The target is a YopX protein domain-containing protein from Prevotella.

Target sequence: MKQLKRTERGWAGYFICSDRCLFRRNTLLEYENQKVVVSTVGRLMVEYWGRLTLNTVGNERYYETMAFYSDPNDMVFHDIDVEREICLGCEWELNEIDDIKANDMHENAVEWVSKQMVEHKI

Starting binder sequence: MSEREQLKARLIAVAVNAPRPKKARVVAKWVDEYIDDFGVDIDPATATRDMLLVTLVEIMYHYFAKRRQ

This is the structural model for those sequences.
């Protein structure tokens, strides 16, 4: 495959409680034989004392974006290999509640990773 | 069983039963690393499932943050 292929998916594969996040983006990137997943999660809902509350996704952040190589043994979904993170560099996270900014962050990460894949830097 | 071991067992149980389950061995490593570095002030006997989920979220963050150093 000589073109980068982008597939949008409805789940955040790495995050342990992704079904509880009101914001979820999952983008599979394929270039040649390489598969990378870019995943953004945010606005985690948890129940405390009978009340459903909005929680951070760790370290005082409301959203985070991460990238991973896919698990080569997941032939159906090409989900992430949690032990093979692609470091996005600093500060792919938001500590304010803003889905528009989170969506922009996700798209910027997809573009950055796509460039790295095409240039064979990852 | 120590309080640490009880907490670890509960955290592992939550992670392996999640919709996208993690392997127990991997979660155990994450939990040990986090507790070694920060300790945990959660009573394993009374913690709710959602309190454990929030704790796992912090543990996962720590795992990835440490590997980026």
């Amino acid at each position: 495959m000589k073109q980068l292929k982008r597939t949008e998916r409805g789940w955040a594969g790495y995050f342990i409680c992704s079904d509880r996040c009101l914001f979820r983006r999952n983008t599979l990137l394929e270039y040649e034989n390489q598969k990378v997943v870019v995943s953004t999660v945010g606005r985690l809902m948890v129940e405390y004392w009978g009340r459903l509350t909005l929680n951070t996704v760790g370290n005082e952040r409301y959203y985070e974006t991460m990238a991973f190589y896919s698990d080569p043994n997941d032939m159906v979904f090409h989900d992430i290999d949690v032990e093979r993170e692609i470091c996005l560099g600093c500060e792919w996270e938001l500590n304010e509640i803003d889905d528009i900014k989170a969506n922009d962050m996700h798209e910027n990460a997809v573009e950055w990773v796509s460039k790295q894949m095409v240039e064979h830097k990852i | 069983m120590s309080e640490r071991e009880q907490l670890k067992a509960r955290l592992i149980a939550v992670a392996v039963n999640a919709p996208r389950p993690k392997k127990a061995r991997v979660v155990a490593k994450w939990v040990d690393e986090y507790i070694d570095d920060f300790g945990v002030d959660i009573d394993p006997a009374t913690a709710t499932r959602d309190m454990l989920l929030v704790t796992l979220v912090e543990i996962m963050y720590h795992y990835f943050a440490k590997r980026r150093q």

All structures and effects on binding here are computed predictions, not measurements.

## Candidate 1

With threonine in place of the binder's Lys22 and arginine in place of Met60, does predicted binding drop? No, it climbs, and this becomes the running best.

Met60, in helix 3, lay against the target's Tyr14 and Ile16. Arginine hydrogen-bonds to the target's Tyr14 and Val57 backbone and forms a salt bridge with its Glu64. These links plausibly outweigh the like charge of target Arg61 nearby and Lys22's lost backbone bond to Tyr14, though neither swap is tested alone.

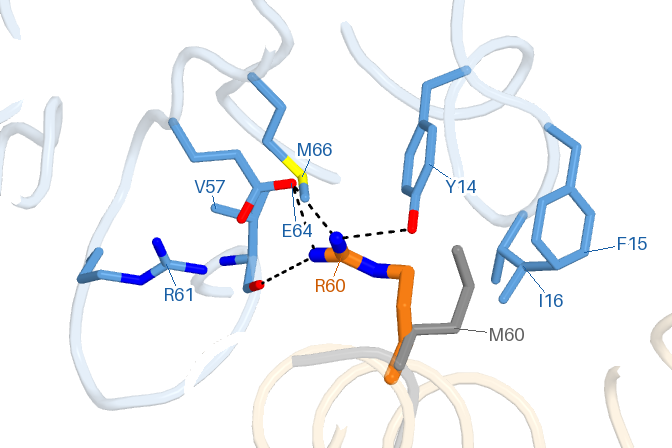
Arginine in place of Met60 near target Tyr14, Val57 and Glu64, with the old side chain gray, the new one orange and target residues blue. Dashes in these pictures mark polar contacts in a single prediction; a bond that most other predictions lack is treated as absent in the text.

## Candidate 2

Suppose the binder has tyrosine in place of Arg20, glutamate in place of Arg25 and tyrosine in place of Trp30. Is it predicted to be a poorer binder? Yes, a poorer one.

Tyr20 still touches the target's Trp11, but the salt bridges from binder positions 20 and 25 to target Asp79 and Glu83 disappear. Removing positive charge opposite these acids probably costs more than Tyr30 gains by reaching target Ile16.

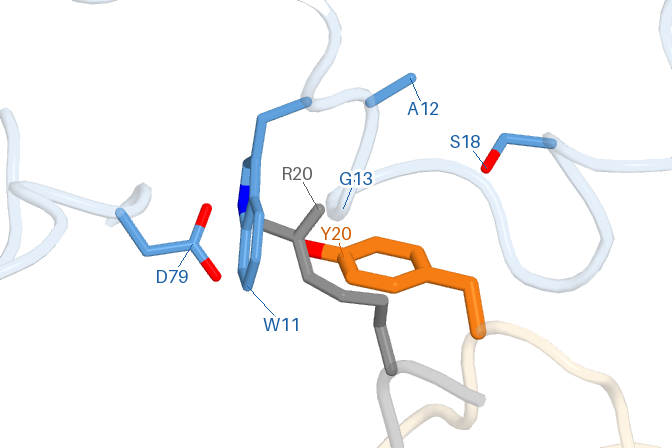
Tyrosine in place of Arg20, near target Trp11 and Asp79.

## Candidate 3

Would isoleucine in place of Val26, isoleucine in place of Leu53 and alanine in place of Val57 make the modelled binder hold less well than the running best? No, it would bind better, and all three swaps carry forward.

In helix 3, Leu53 touched only the target's Arg20, whereas isoleucine also reaches its Cys17 and Leu44. The binder's small Ala57 fits against target Phe15 and Val57, while Ile26 keeps valine's partners. The helix may be seating more snugly, but the credit cannot be divided.

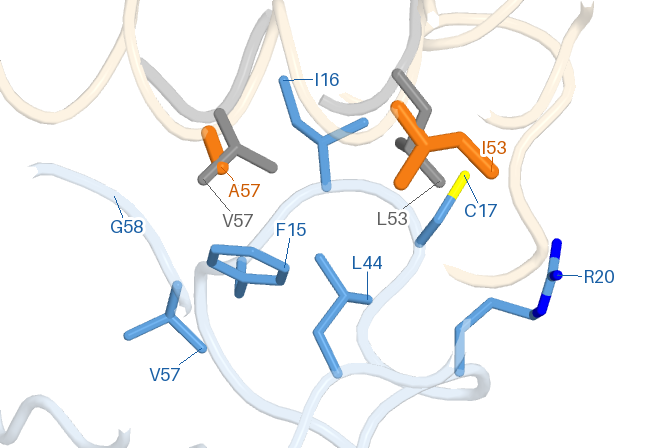
Alanine in place of Val57 and isoleucine in place of Leu53, near target Phe15, Cys17, Arg20 and Leu44.

## Candidate 4

How does a candidate with methionine in place of Leu11, lysine in place of Arg20 and glutamate in place of Met51 fare against the running best? It is predicted to fare worse.

In the binder's loop, Lys20 keeps the salt bridge to target Asp79 but leaves Trp11, perhaps because it lacks arginine's flat head group. Glu51 rests against target Tyr48, which methionine only grazed. Binder position 11 makes no lasting contact either way.

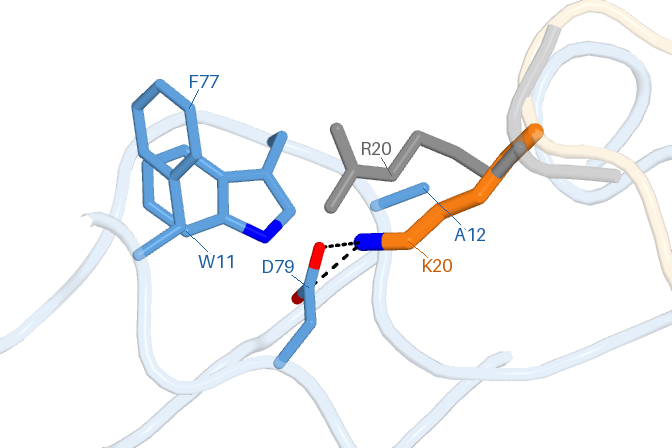
Lysine in place of Arg20, near target Trp11 and Asp79.

## Candidate 5

Do leucine in place of Gln6 and valine in place of Arg49 bring a gain in affinity? No, predicted affinity falls.

Valine removes a positive charge beside the target's Arg20, which might seem helpful, and binder position 6 has no steady partner. Elsewhere, the binder's Ala15 and Thr22 leave target Ile16, and its Arg60 loses a backbone hydrogen bond. The swapped residues' own contacts do not explain this.

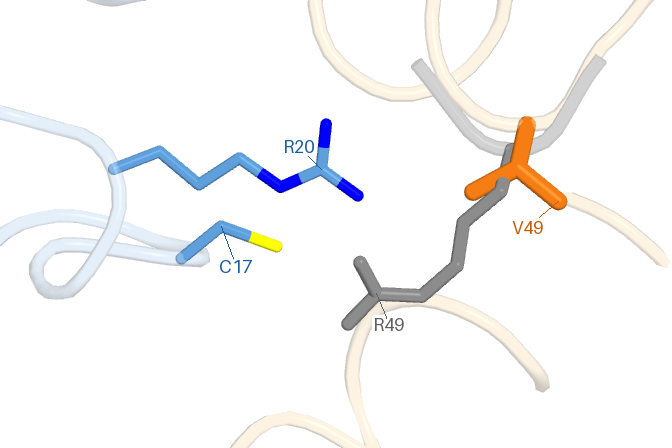
Valine in place of Arg49, near target Cys17 and Arg20.

## Candidate 6

Consider lysine in place of Arg20, valine in place of Thr22 and serine in place of Ala57: does computed binding drop? Yes, it drops.

Each new residue keeps its predecessor's partners, even Lys20 on target Trp11. However, the binder's Ala18, Ile53 and Val54 lose touch with target Cys17, Arg20 and Asn55, respectively. Serine's hydroxyl may suit the greasy surface of target Phe15 and Val57 poorly, but the cause is unclear.

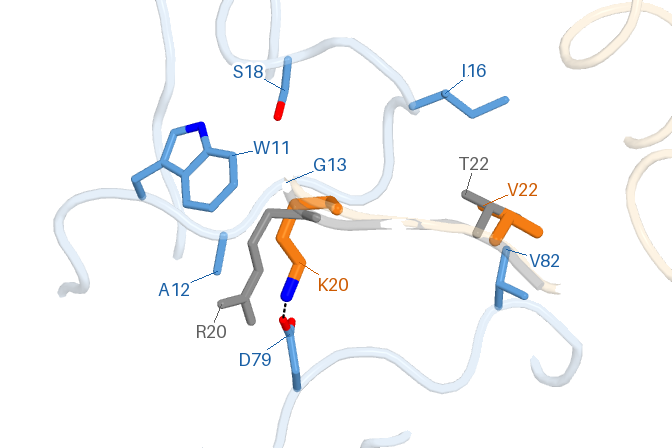
Lysine in place of Arg20 and valine in place of Thr22, near target Trp11, Ile16 and Asp79.

## Candidate 7

Suppose leucine stands in place of Pro19, alanine in place of Leu56 and asparagine in place of Tyr61. Is the expected result a poorer binder? Yes, a far poorer one, with no reliably placed complex.

Pro19 rested on the target's Asp19 and Leu56 on its Ile16, while Tyr61 lay along its Asn59 and Arg61, hydrogen-bonding to the former. Shrinking two helix side chains and removing a loop-stiffening proline probably takes away too much support.

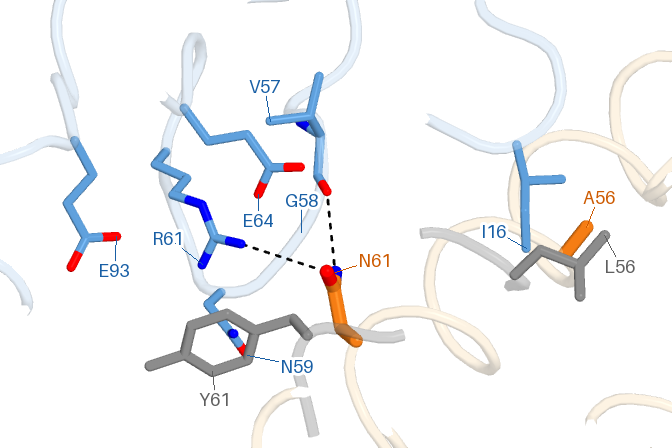
Asparagine in place of Tyr61 and alanine in place of Leu56, near target Ile16, Asn59 and Arg61.

## Candidate 8

With arginine in place of Lys29 and methionine in place of Trp30, would the binder be expected to bind less well than the running best? Yes, less well.

Arg29 preserves helix 2's salt bridge to target Glu83. Methionine, however, only brushes target Ile16 and Val82, where tryptophan sat firmly, and other binder contacts with Ile16 and Cys17 fade. A broad ring seems to fill this space better than a slim chain.

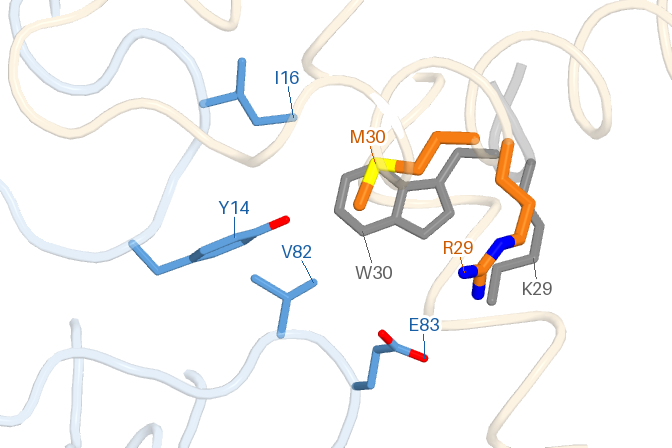
Methionine in place of Trp30 and arginine in place of Lys29, near target Ile16, Val82 and Glu83.

## Candidate 9

How does the binder fare with leucine in place of Ala15, asparagine in place of Asp50 and leucine in place of Ile53? In the prediction, far worse than the running best.

Neutral Asn50 keeps aspartate's hold on target Val46 and Glu47 but loses the salt bridge to target Arg20. Leu53 lets go of that same arginine and of target Leu44, while Leu15 still meets Ile16. Loosening the grip around the target's Arg20 is a likely cause.

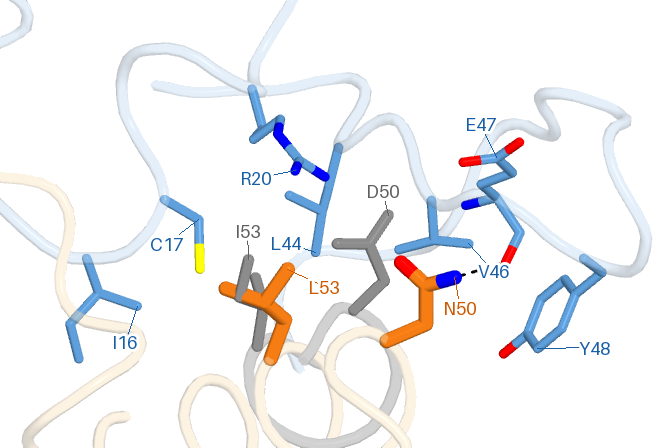
Asparagine in place of Asp50 and leucine in place of Ile53, near target Arg20, Leu44 and Glu47.

## Candidate 10

Is affinity gained with glutamate in place of Pro19, tyrosine in place of Asp50 and valine in place of Leu56? No, computed affinity falls sharply, and the binder shifts position.

Tyr50 finds the target's Tyr48 and Asn55 but gives up the Arg20 salt bridge and Glu47 backbone bond. Glu19 leaves target Asp19, plausibly repelled, though Val56 still reaches Ile16. The result again suggests that an acid suits binder position 50.

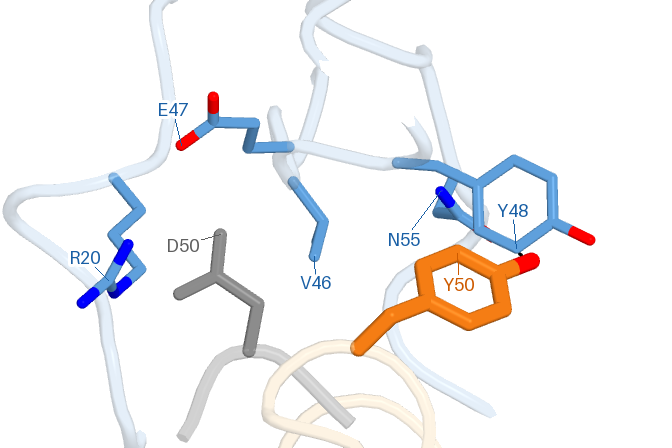
Tyrosine in place of Asp50, near target Arg20, Tyr48 and Asn55.

## Candidate 11

Take lysine in place of Arg20 together with valine in place of Arg49: does modelled binding drop? Yes, it drops.

Lys20 pairs with target Asp79 but misses Trp11, Val49 merely skims target Arg20, and the binder's Arg60 loses its bond to the target's Val57 backbone. Both swaps have appeared in earlier losing candidates, but never alone, so neither can take the blame.

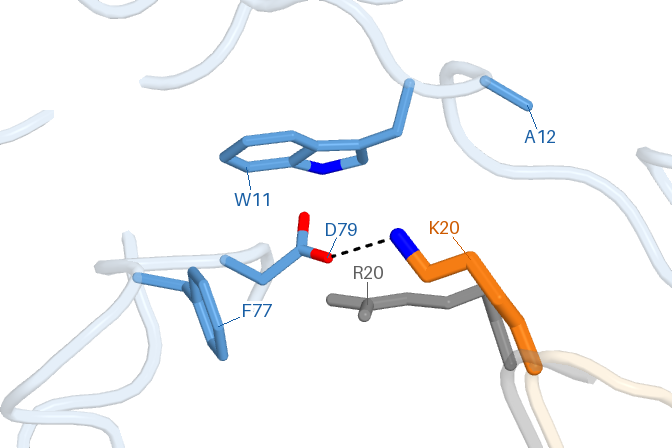
Lysine in place of Arg20, beside target Trp11 and Asp79.

## Candidate 12

Suppose isoleucine is in place of Val27 and methionine in place of Arg68. Does the model give a poorer binder? Yes, a much poorer one.

Ile27 meets target Ile16 more fully than valine did. But at the end of helix 3, Met68 keeps only target Trp92, losing arginine's contact with Cys87 and salt bridge to Glu85. The binder's Lys29 also parts from target Glu83. This acidic edge appears to need positive partners.

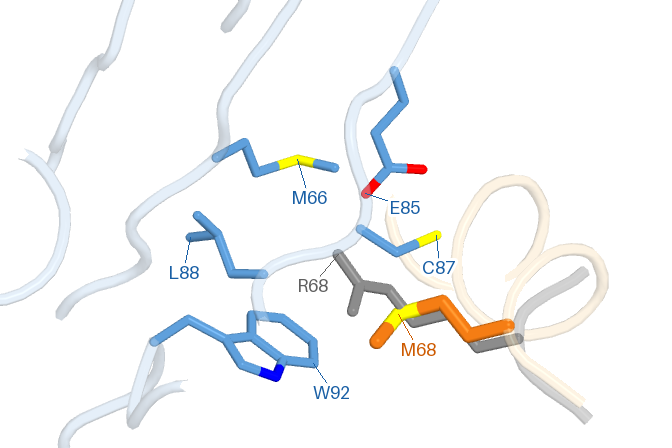
Methionine in place of Arg68, near target Glu85, Cys87 and Trp92.

## Candidate 13

Would glycine in place of Ala57 and tryptophan in place of Glu58 bind less well than the running best? Yes, far less well, by prediction.

Without alanine's methyl group, the binder loses target Phe15 here and scarcely reaches target Val57. Trp58 lies against the target's Gly58 and Asn59 but lacks glutamate's hydrogen bond to the Asn59 backbone. Glycine may also weaken the helix.

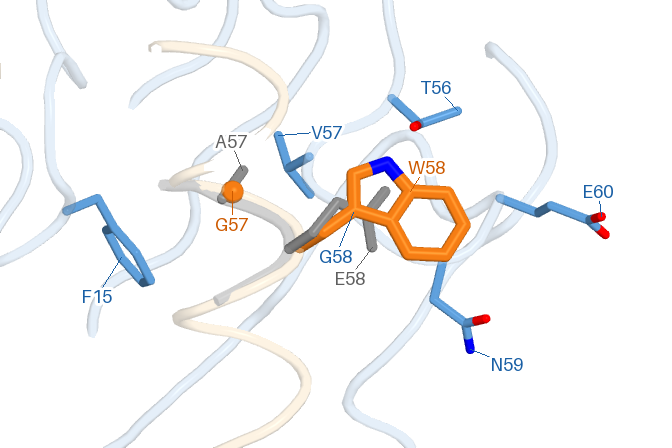
Tryptophan in place of Glu58 and glycine in place of Ala57, near target Phe15, Gly58 and Asn59.

## Candidate 14

How does a candidate fare with methionine in place of Ala15, glycine in place of Ile53 and leucine in place of Phe64? Its predicted binding is far worse, and no trustworthy docking emerges.

Glycine removes the side chain that met target Cys17, Arg20 and Leu44. Leucine removes the ring that covered target Met66, Phe68 and Glu85, and methionine adds bulk beside target Ile16. Any of these could unseat the binder.

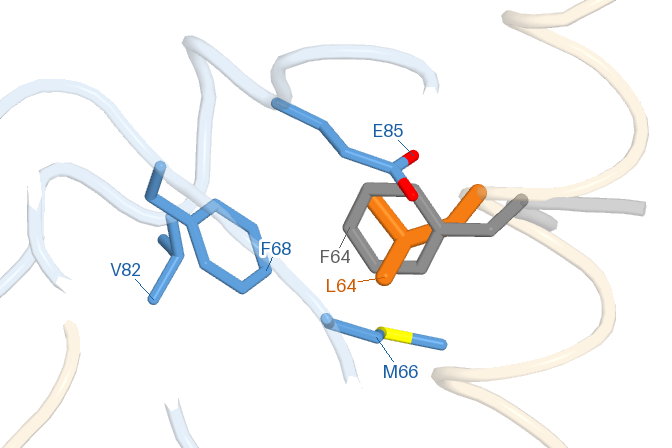
Leucine in place of Phe64, near target Met66, Phe68 and Glu85.

## Candidate 15

Do tyrosine in place of Ala57 and glutamine in place of Tyr61 raise affinity? No, they greatly reduce the predicted affinity.

Tyr57 reaches target Ile16, Cys21 and Leu44 but leaves Phe15. Gln61 hydrogen-bonds to target Arg61 instead of Asn59, and the binder's Arg60 slips off target Tyr14. New contacts need not mean a better fit, and a ring may be too large where alanine sat.

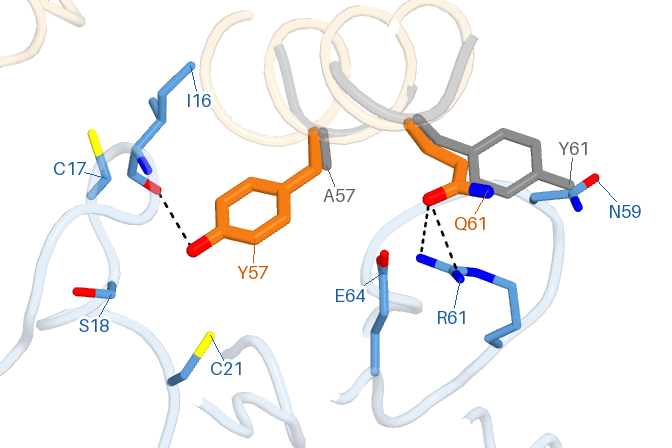
Tyrosine in place of Ala57 and glutamine in place of Tyr61, near target Ile16, Cys21, Asn59 and Arg61.

## Candidate 16

Consider arginine in place of Pro19, histidine in place of Arg20 and phenylalanine in place of Leu56: does predicted binding drop? Yes, steeply.

Arg19 takes over the contacts with target Trp11 and Asp79 while leaving Asp19, and His20 hydrogen-bonds to Asp79. Phe56 trades target Ile16 for Phe15, and the binder's Thr22 and Trp30 lose Ile16 too. Moving the arginine apparently cannot make up for uncovering that hydrophobic residue.

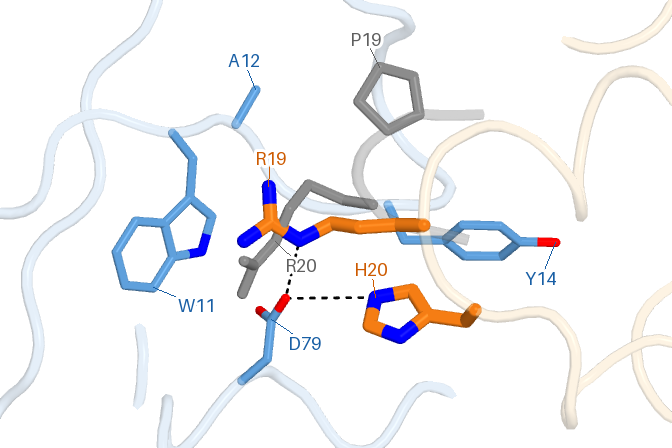
Histidine in place of Arg20 and arginine in place of Pro19, near target Trp11 and Asp79, with the old binder laid onto the new pose.

## What the target wants

The best design is candidate 3, predicted to bind far better than the start. It carries Thr22, Ile26, Ile53, Ala57 and Arg60.

Final sequence: MSEREQLKARLIAVAVNAPRPTKARIVAKWVDEYIDDFGVDIDPATATRDMLIVTLAEIRYHYFAKRRQ

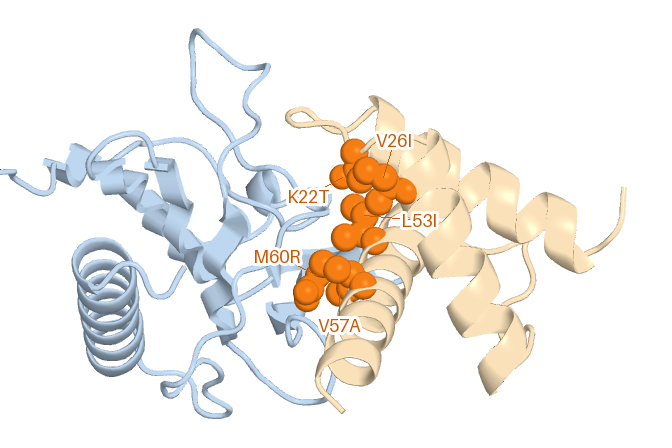
The final complex, with the target pale blue, the binder pale orange and side chains that differ from the start as orange spheres.

Since swaps always come in groups, preferences at single positions remain inferences. The predictions favor close hydrophobic packing along the binder's helix 3: isoleucine at 53 against target Cys17 and Leu44, a small alanine at 57 against Phe15, and aromatic rings at 61 and 64 against Asn59 and the Met66 and Phe68 patch, respectively. The binder's Trp30 and Leu56, helped by Ala15 and Thr22, cover target Ile16.

Around this core, they favor matched charges: binder Arg20 with target Asp79, Lys29 with Glu83, Arg60 with Glu64, Arg68 with Glu85, and Asp50 with the target's Arg20. The binder's Glu58 adds a hydrogen bond to the target's Asn59 backbone.

They disfavor candidates that break these salt bridges, replace the binder's Pro19, uncover target Ile16, put glycine in helix 3 or crowd binder position 57.